Biochemist: The target is an EscE/YscE/SsaE family type III secretion system needle protein co-chaperone.

Target sequence: MPQSPRELLEEELKSVVRDIQAIEDQIANDPPDTTGELLRMREIQRTYRGIAASIKQAIALEDSRSIA

Starting nanobody, numbered sequentially along the chain: EVQLVESGGGLVQPGGSLTLSCAASGSTISSYVMAWYRQAPGKKRELVAGILSAGFAFYMDSVKGRFTISRDNAKNSVYLQMNSLRAEDTAVYYCAAIRARGGIADYWGQGTLVTVSS

In silico complex, binder last:
Amino acid sequence: MPQSPRELLEEELKSVVRDIQAIEDQIANDPPDTTGELLRMREIQRTYRGIAASIKQAIALEDSRSIA
Amino acid sequence: EVQLVESGGGLVQPGGSLTLSCAASGSTISSYVMAWYRQAPGKKRELVAGILSAGFAFYMDSVKGRFTISRDNAKNSVYLQMNSLRAEDTAVYYCAAIRARGGIADYWGQGTLVTVSS
């Protein structure tokens, strides 16, 4: 059975949350040698957090359509 | 390991359109988050839009409704359709391939210049 649009978005969100955690774990356990590398990793982390926010908005829209 | 080459930049009038392309080689991009960033003179590089490996696209507020990102894994390429261009969209645009799991990896192209001017 194909997944619903909401189920697909939830799976994507879980995957992105795991990615965010993986970045945090790497910074904590194997921090970069330079400030420039740290800033780049923080930029990537901010990007993934923005992705998570966008998926949450898409889920909210799906929930709104289902109620209406 | 992943080499990215942007193309499609140029001079365009306000309100005009451009399509940027990002061709990848060295490895397939199917498992990467692909993103476009831009850097205007004297400013920090900023995220513009991105697309997950599964195809979910996201956009920063400044470009929502005007820009569309897409990926074609069979052609190992990513595109950015830019419509209703404004002077503030003037920047060098960079394509990036990003993987967080299995060790952080990020690859960047050389950039393509987009100038929006009368």
């Amino acid at each position: 059975m194909p997944q619903s649009p909401r189920e697909l978005l939830e799976e994507e969100l879980k995957s992105v949350v795991r990615d965010i955690q993986a970045i945090e774990d790497q910074i904590a356990n194997d921090p970069p040698d330079t400030t420039g590398e740290l800033l780049r990793m923080r930029e990537i982390q901010r990007t993934y957090r923005g992705i998570a926010a966008s998926i949450k908005q898409a889920i909210a829209l799906e929930d709104s359509r289902s109620i209406a | 390991e992943v080499q990215l080459v942007e193309s499609g930049g140029g001079l365009v009038q306000p309100g005009g359109s451009l399509t940027l392309s990002c061709a990848a080689s060295g490895s397939t991009i199917s498992s990467y988050v692909m993103a476009w960033y831009r850097q205007a003179p004297g400013k920090k590089r900023e995220l513009v839009a991105g697309i997950l490996s599964a195809g979910f696209a996201f956009y920063m507020d400044s470009v929502k409704g005007r820009f569309t990102i897409s990926r074609d894994n069979a052609k190992n390429s990513v595109y950015l359709q830019m419509n209703s261009l404004r002077a503030e969209d003037t920047a060098v645009y960079y394509c990036a391939a990003i993987r967080a799991r299995g060790g952080i990896a990020d690859y960047w192209g050389q950039g393509t210049l987009v100038t929006v001017s009368s």

Structural biologist: All structures and binding effects here are model predictions, and experiments might show something different.

Biochemist: What does A54S + I104V do in the first round?

Structural biologist: It is predicted to boost binding. In the binder's CDR2, A54 only grazes target E12, whereas serine adds a hydroxyl and hydrogen bonds to it. In CDR3, the smaller V104 keeps isoleucine's packing against target I23, Q26 and M41 and its backbone hydrogen bond to Q26. Binder R101 also picks up target A22. The new hydrogen bond may explain the gain, but neither replacement is tested alone. Both carry forward.

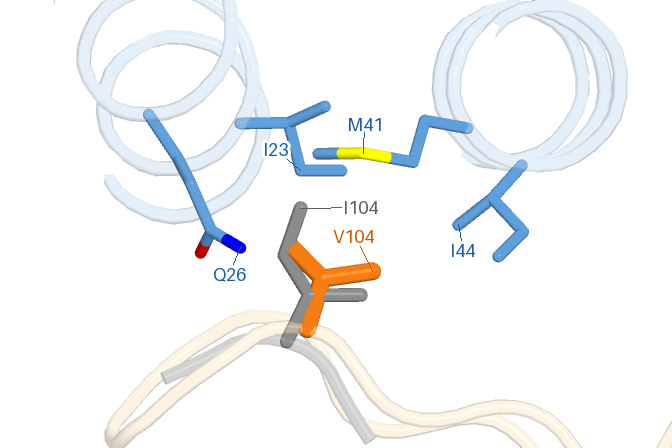
I104V beside target I23, Q26, M41 and I44, with the old side chain gray, the new one orange and target residues blue. Here and below, any dashes link polar atoms that lie close in one sampled model; the text goes by what most predictions agree on, which may be fewer bonds.

Biochemist: What about L52V + S54Y?

Structural biologist: The predicted effect is negative, so both are dropped. Binder V52 still contacts target I51, but tyrosine rests against target E12 without serine's hydrogen bond, a plausible cost. Binder F56 gains target A58, while binder R101 loses its packing with target D19 and A22.

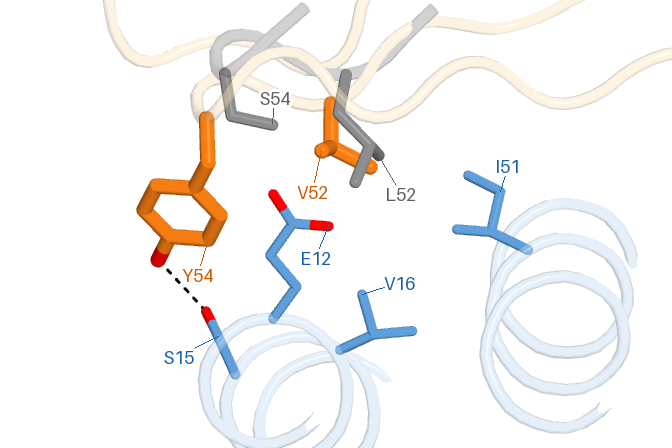
L52V + S54Y with target E12, S15, V16 and I51.

Biochemist: And I98V + R101L + G103P + D106E, all in CDR3?

Structural biologist: That is predicted to be very harmful, and is discarded. Beforehand, binder I98 lies against target I44 and Y48, binder R101 against target R18, D19 and A22, and binder G103 near target Q26, while binder D106 forms a salt bridge with target R40. The variant cannot be placed reliably, so there are no new contacts to explain the loss.

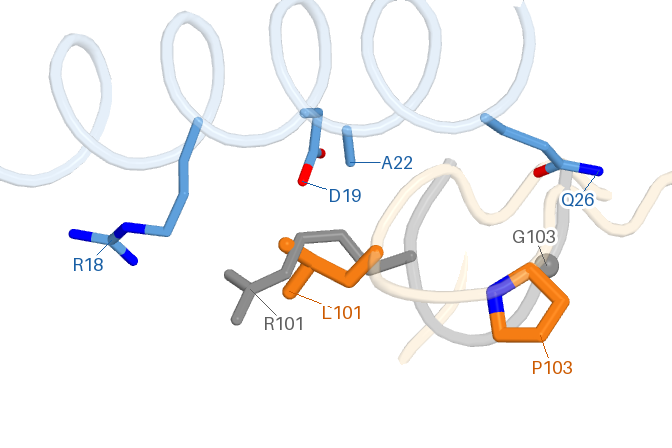
R101L + G103P with target R18, D19, A22 and Q26.

Biochemist: How does V33A + R99F fare?

Structural biologist: It is predicted to diminish binding sharply, and is not kept. Binder V33, in CDR1, sits against target Y48, which binder R99 only brushes. No dependable binding arrangement emerges afterward. Alanine may cover the tyrosine ring too poorly, though phenylalanine could equally disturb CDR3.

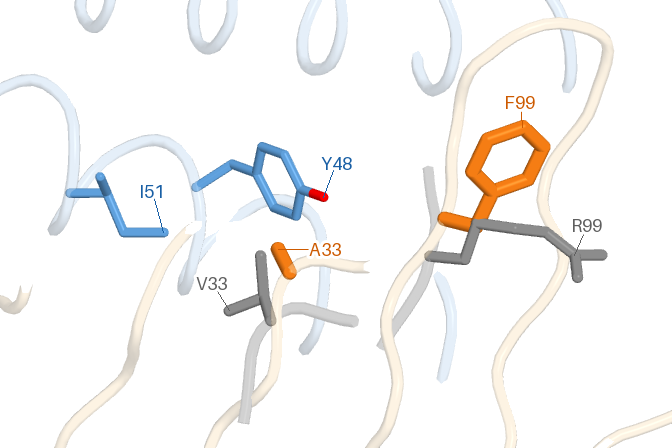
V33A + R99F with target Y48 and I51.

Biochemist: What happens with S53P + A57K?

Structural biologist: The pair is predicted to be helpful and joins the best design so far. Neither CDR2 position touches the target consistently, before or after. Nearby, however, binder L52 gains contact with target E12, and binder F56 with target A58. Proline restricts the backbone, so a better-set loop is conceivable, but lysine's share is unknown.

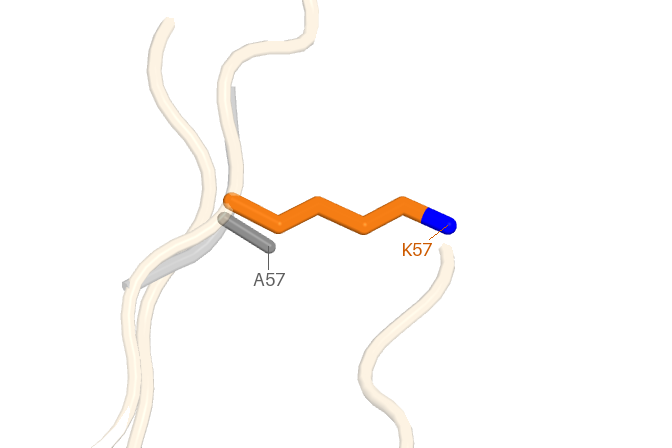
A57K, with no target residue close enough to be drawn.

Biochemist: What does I98V + R99G do?

Structural biologist: Its predicted effect is strongly negative, so neither stays. Binder I98 contacts target Y48 and binder R99 skims it, while the variant has no clear placement. Valine offers less hydrophobic surface and glycine adds flexibility, either of which might unsettle CDR3.

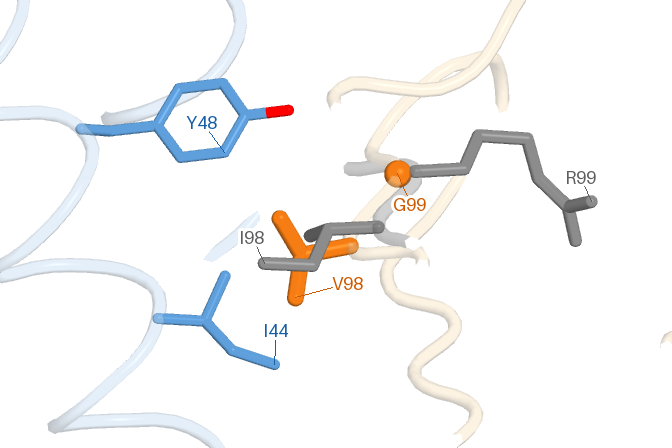
I98V + R99G with target I44 and Y48.

Biochemist: How about F56I + G103S + V104W + D106Y?

Structural biologist: This set is predicted to diminish binding greatly, and is dropped. It removes the binder's aromatic ring from target L9, S54, I55 and A58, adds a side chain near target Q26, puts bulky tryptophan where valine meets target I23 and M41, and takes away target R40's acidic partner. Without a credible modelled complex, the cause remains open.

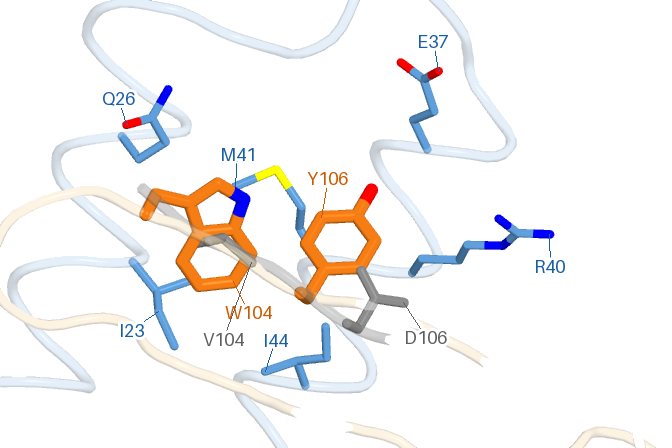
V104W + D106Y with target I23, Q26, R40, M41 and I44.

Biochemist: And L52N + S54A + R101G + V104I?

Structural biologist: It is predicted to be very harmful and is set aside. Besides undoing the first round, it puts a polar group where leucine meets target E12 and I51. It also removes the arginine that, in the best design so far, hydrogen bonds to target S15 and pairs with target D19. The variant's own contacts are too uncertain to interpret.

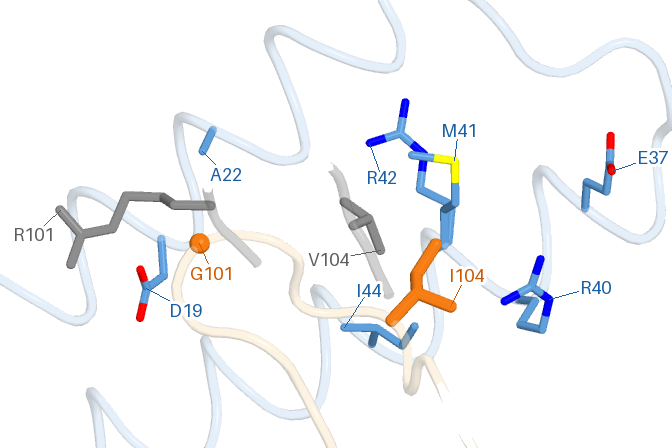
R101G + V104I laid onto the earlier design's pose, with target residues including D19, A22, M41 and I44.

Biochemist: What comes of L52W + S54L?

Structural biologist: The predicted effect is strongly negative, and both are rejected. Tryptophan still touches target E12 and I51, and binder L54 meets target E12 through packing and a backbone hydrogen bond. Yet the nanobody shifts on the target, suggesting that the added bulk does not fit the earlier arrangement.

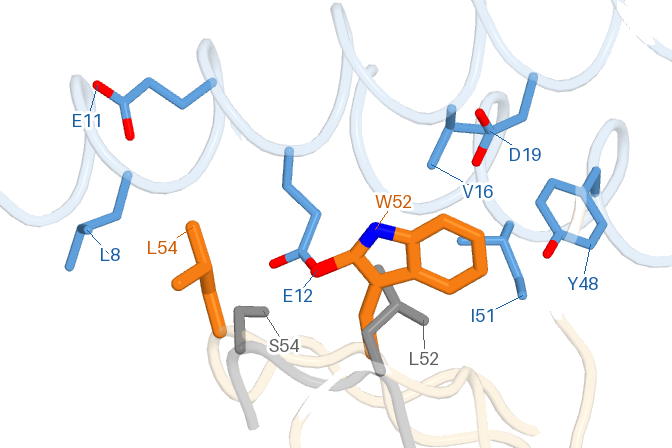
L52W + S54L with target residues including E12, V16, Y48 and I51.

Biochemist: What about V33I + A100P?

Structural biologist: That is predicted to diminish binding substantially, so it is left behind. Binder V33 and A100 both contact target Y48, with alanine also nestled against target D19 and I23. No reliable complex is modelled afterward. Perhaps this spot accommodates extra bulk or a constrained backbone poorly.

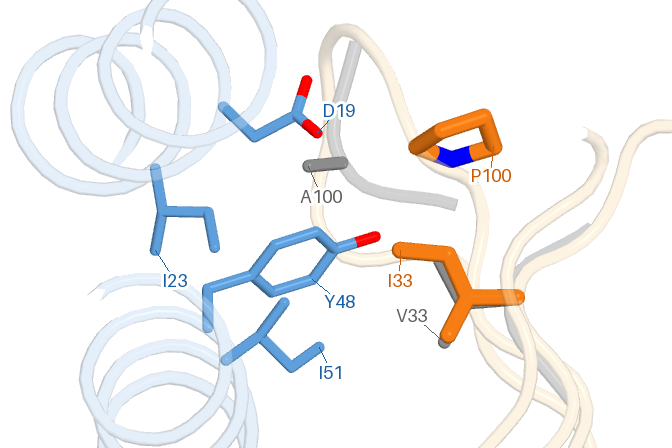
V33I + A100P laid onto the earlier design's pose, with target D19, I23, Y48 and I51.

Biochemist: And V33F + L52W?

Structural biologist: The pair is predicted to be very harmful and is not adopted. Phenylalanine keeps target Y48, while tryptophan keeps target I51 and trades target E12 for V16. Binder L47 and F56 gain target I51 and E12, respectively, but F56 loses target S54 and A58, and binder I98 loses target Y48. The larger rings may displace their neighbors.

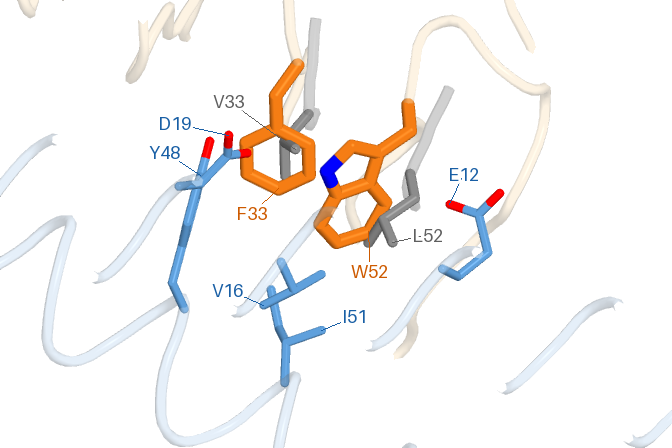
V33F + L52W with target E12, V16, D19, Y48 and I51.

Biochemist: How does the round with R101G + D106T go?

Structural biologist: Its predicted effect is strongly negative, so the design stays as it was. Glycine hardly reaches target D19, giving up arginine's salt bridge there and its hydrogen bond to target S15. Threonine retains target I44 but loses aspartate's salt bridge to target R40. Binder F56 also leaves target A58. Lost charge pairing is a likely explanation.

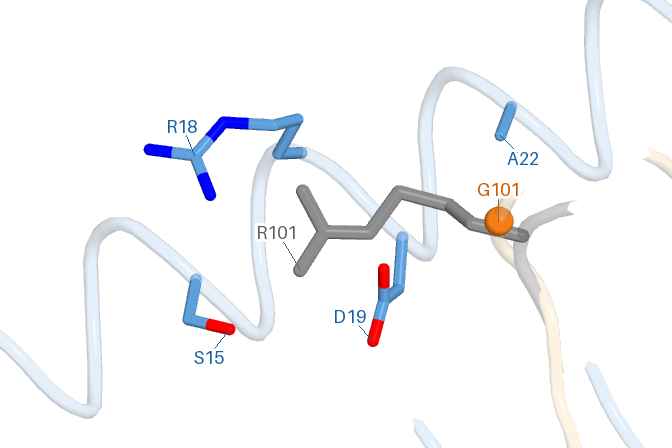
R101G with target S15, R18, D19 and A22.

Biochemist: What does A100F + D106Q do?

Structural biologist: It is predicted to diminish binding sharply, and is dropped. Phenylalanine meets the same target residues as alanine, D19, I23 and Y48. Neutral glutamine touches target R40 and I44 but cannot form a salt bridge. Binder F56, I98 and R101 lose their respective contacts with target A58, Y48 and S15. Crowding and the missing charge could both contribute.

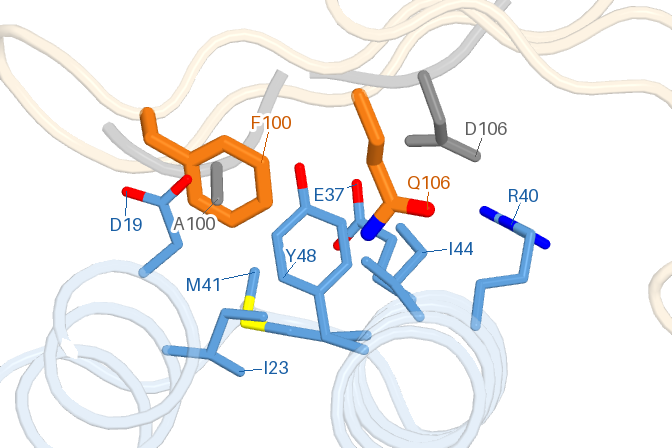
A100F + D106Q with target residues including D19, I23, R40, I44 and Y48.

Biochemist: How about S54M + I98V + R99K + R101H?

Structural biologist: The combination is predicted to be very harmful, and none of it is kept. It removes the hydroxyl by target E12, shortens two side chains near target Y48, and replaces target D19's arginine partner with mostly neutral histidine. The binder's position becomes uncertain, so these effects cannot be separated.

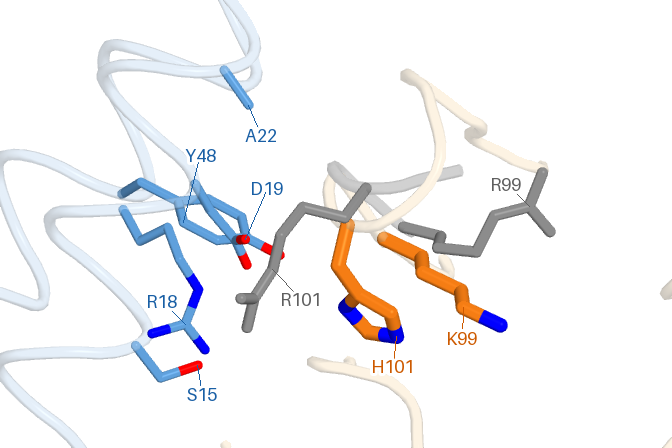
R99K + R101H with target S15, R18, D19, A22 and Y48.

Biochemist: And V33M + R101L?

Structural biologist: The predicted effect is strongly negative, so both are discarded. Methionine is longer and more flexible than the valine against target Y48, and leucine cannot reproduce arginine's polar bonds to target S15 and D19. Either might matter, but there is no trustworthy new structure to check.

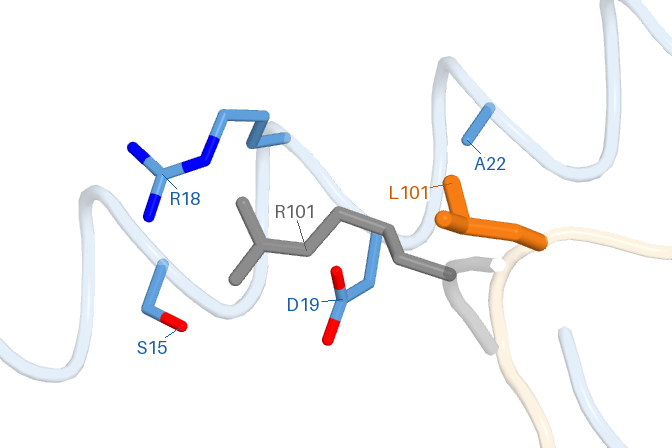
R101L with target S15, R18, D19 and A22.

Biochemist: What happens with S31G + I98L + G103H + A105T?

Structural biologist: It is predicted to boost binding, and all four carry forward. Binder L98 reaches target I44 as well as Y48, whereas isoleucine in the preceding best design meets only Y48. Histidine rests against target Q26 and hydrogen bonds to it, where glycine scarcely made contact. Binder positions 31 and 105 have no lasting target contact either way, and binder R101 loses target A22. Leucine and histidine look like the contributors, though neither is isolated.

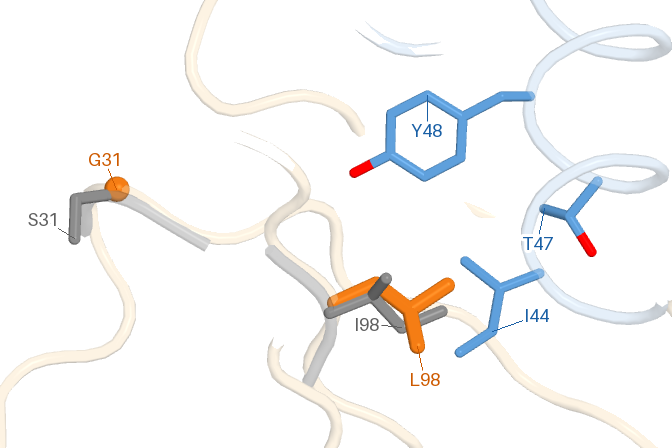
S31G + I98L with target I44, T47 and Y48.

Biochemist: What about L98E + H103L?

Structural biologist: That is predicted to be very harmful and is not retained. The variant has no convincing placement. Glutamate would bring a charge against the hydrophobic surface of target I44 and Y48, and leucine's side chain cannot make histidine's hydrogen bond to target Q26, so both are plausible liabilities.

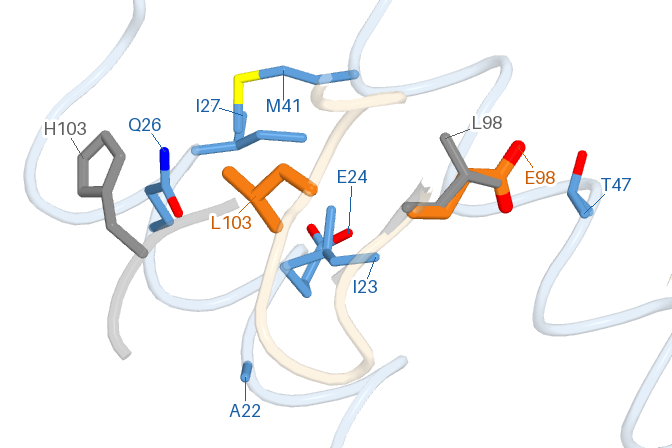
L98E + H103L laid onto the earlier design's pose, with target residues including I23, Q26, M41 and T47.

Biochemist: Which design is best overall?

Structural biologist: The one carrying S31G + S53P + A54S + A57K + I98L + G103H + I104V + A105T. Together these are predicted to boost binding greatly over the start, with a confidently modelled interface.

Its sequence: EVQLVESGGGLVQPGGSLTLSCAASGSTISGYVMAWYRQAPGKKRELVAGILPSGFKFYMDSVKGRFTISRDNAKNSVYLQMNSLRAEDTAVYYCAALRARGHVTDYWGQGTLVTVSS

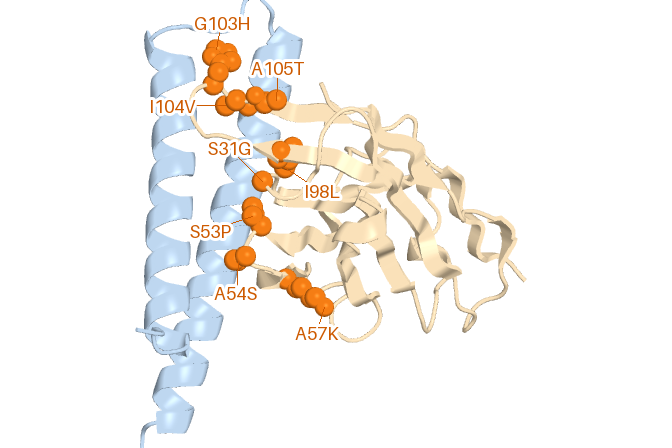
The whole final complex, target pale blue and binder pale orange, with side chains that differ from the start as orange spheres.

Biochemist: What does this target want from a binder?

Structural biologist: The predictions favor closely fitted hydrophobic side chains along its helices. Binder V33, L98 and small A100 surround target Y48, binder L52 and F58 cover target I51, aromatic binder F56 meets target L9 and I55, and binder V104 meets target I23 and M41.

They also favor matched polar partners: binder S54 for target E12, binder H103 for target Q26, and acidic binder D106 for target R40. In the binder's unchanged framework, Y37 hydrogen bonds to target T47 and R45 pairs with target E43. Binder R101 seems worth keeping, since every variant replacing it fares much worse, although the final model shows only its closeness to like-charged target R18, which does not explain that preference.

Because replacements always come in groups, individual preferences remain inferences. With that caution, the predictions favor avoiding extra bulk at binder positions 33, 52, 54 and 100, valine or an acid at 98, and any loss of the arginine at 101 or the aspartate at 106.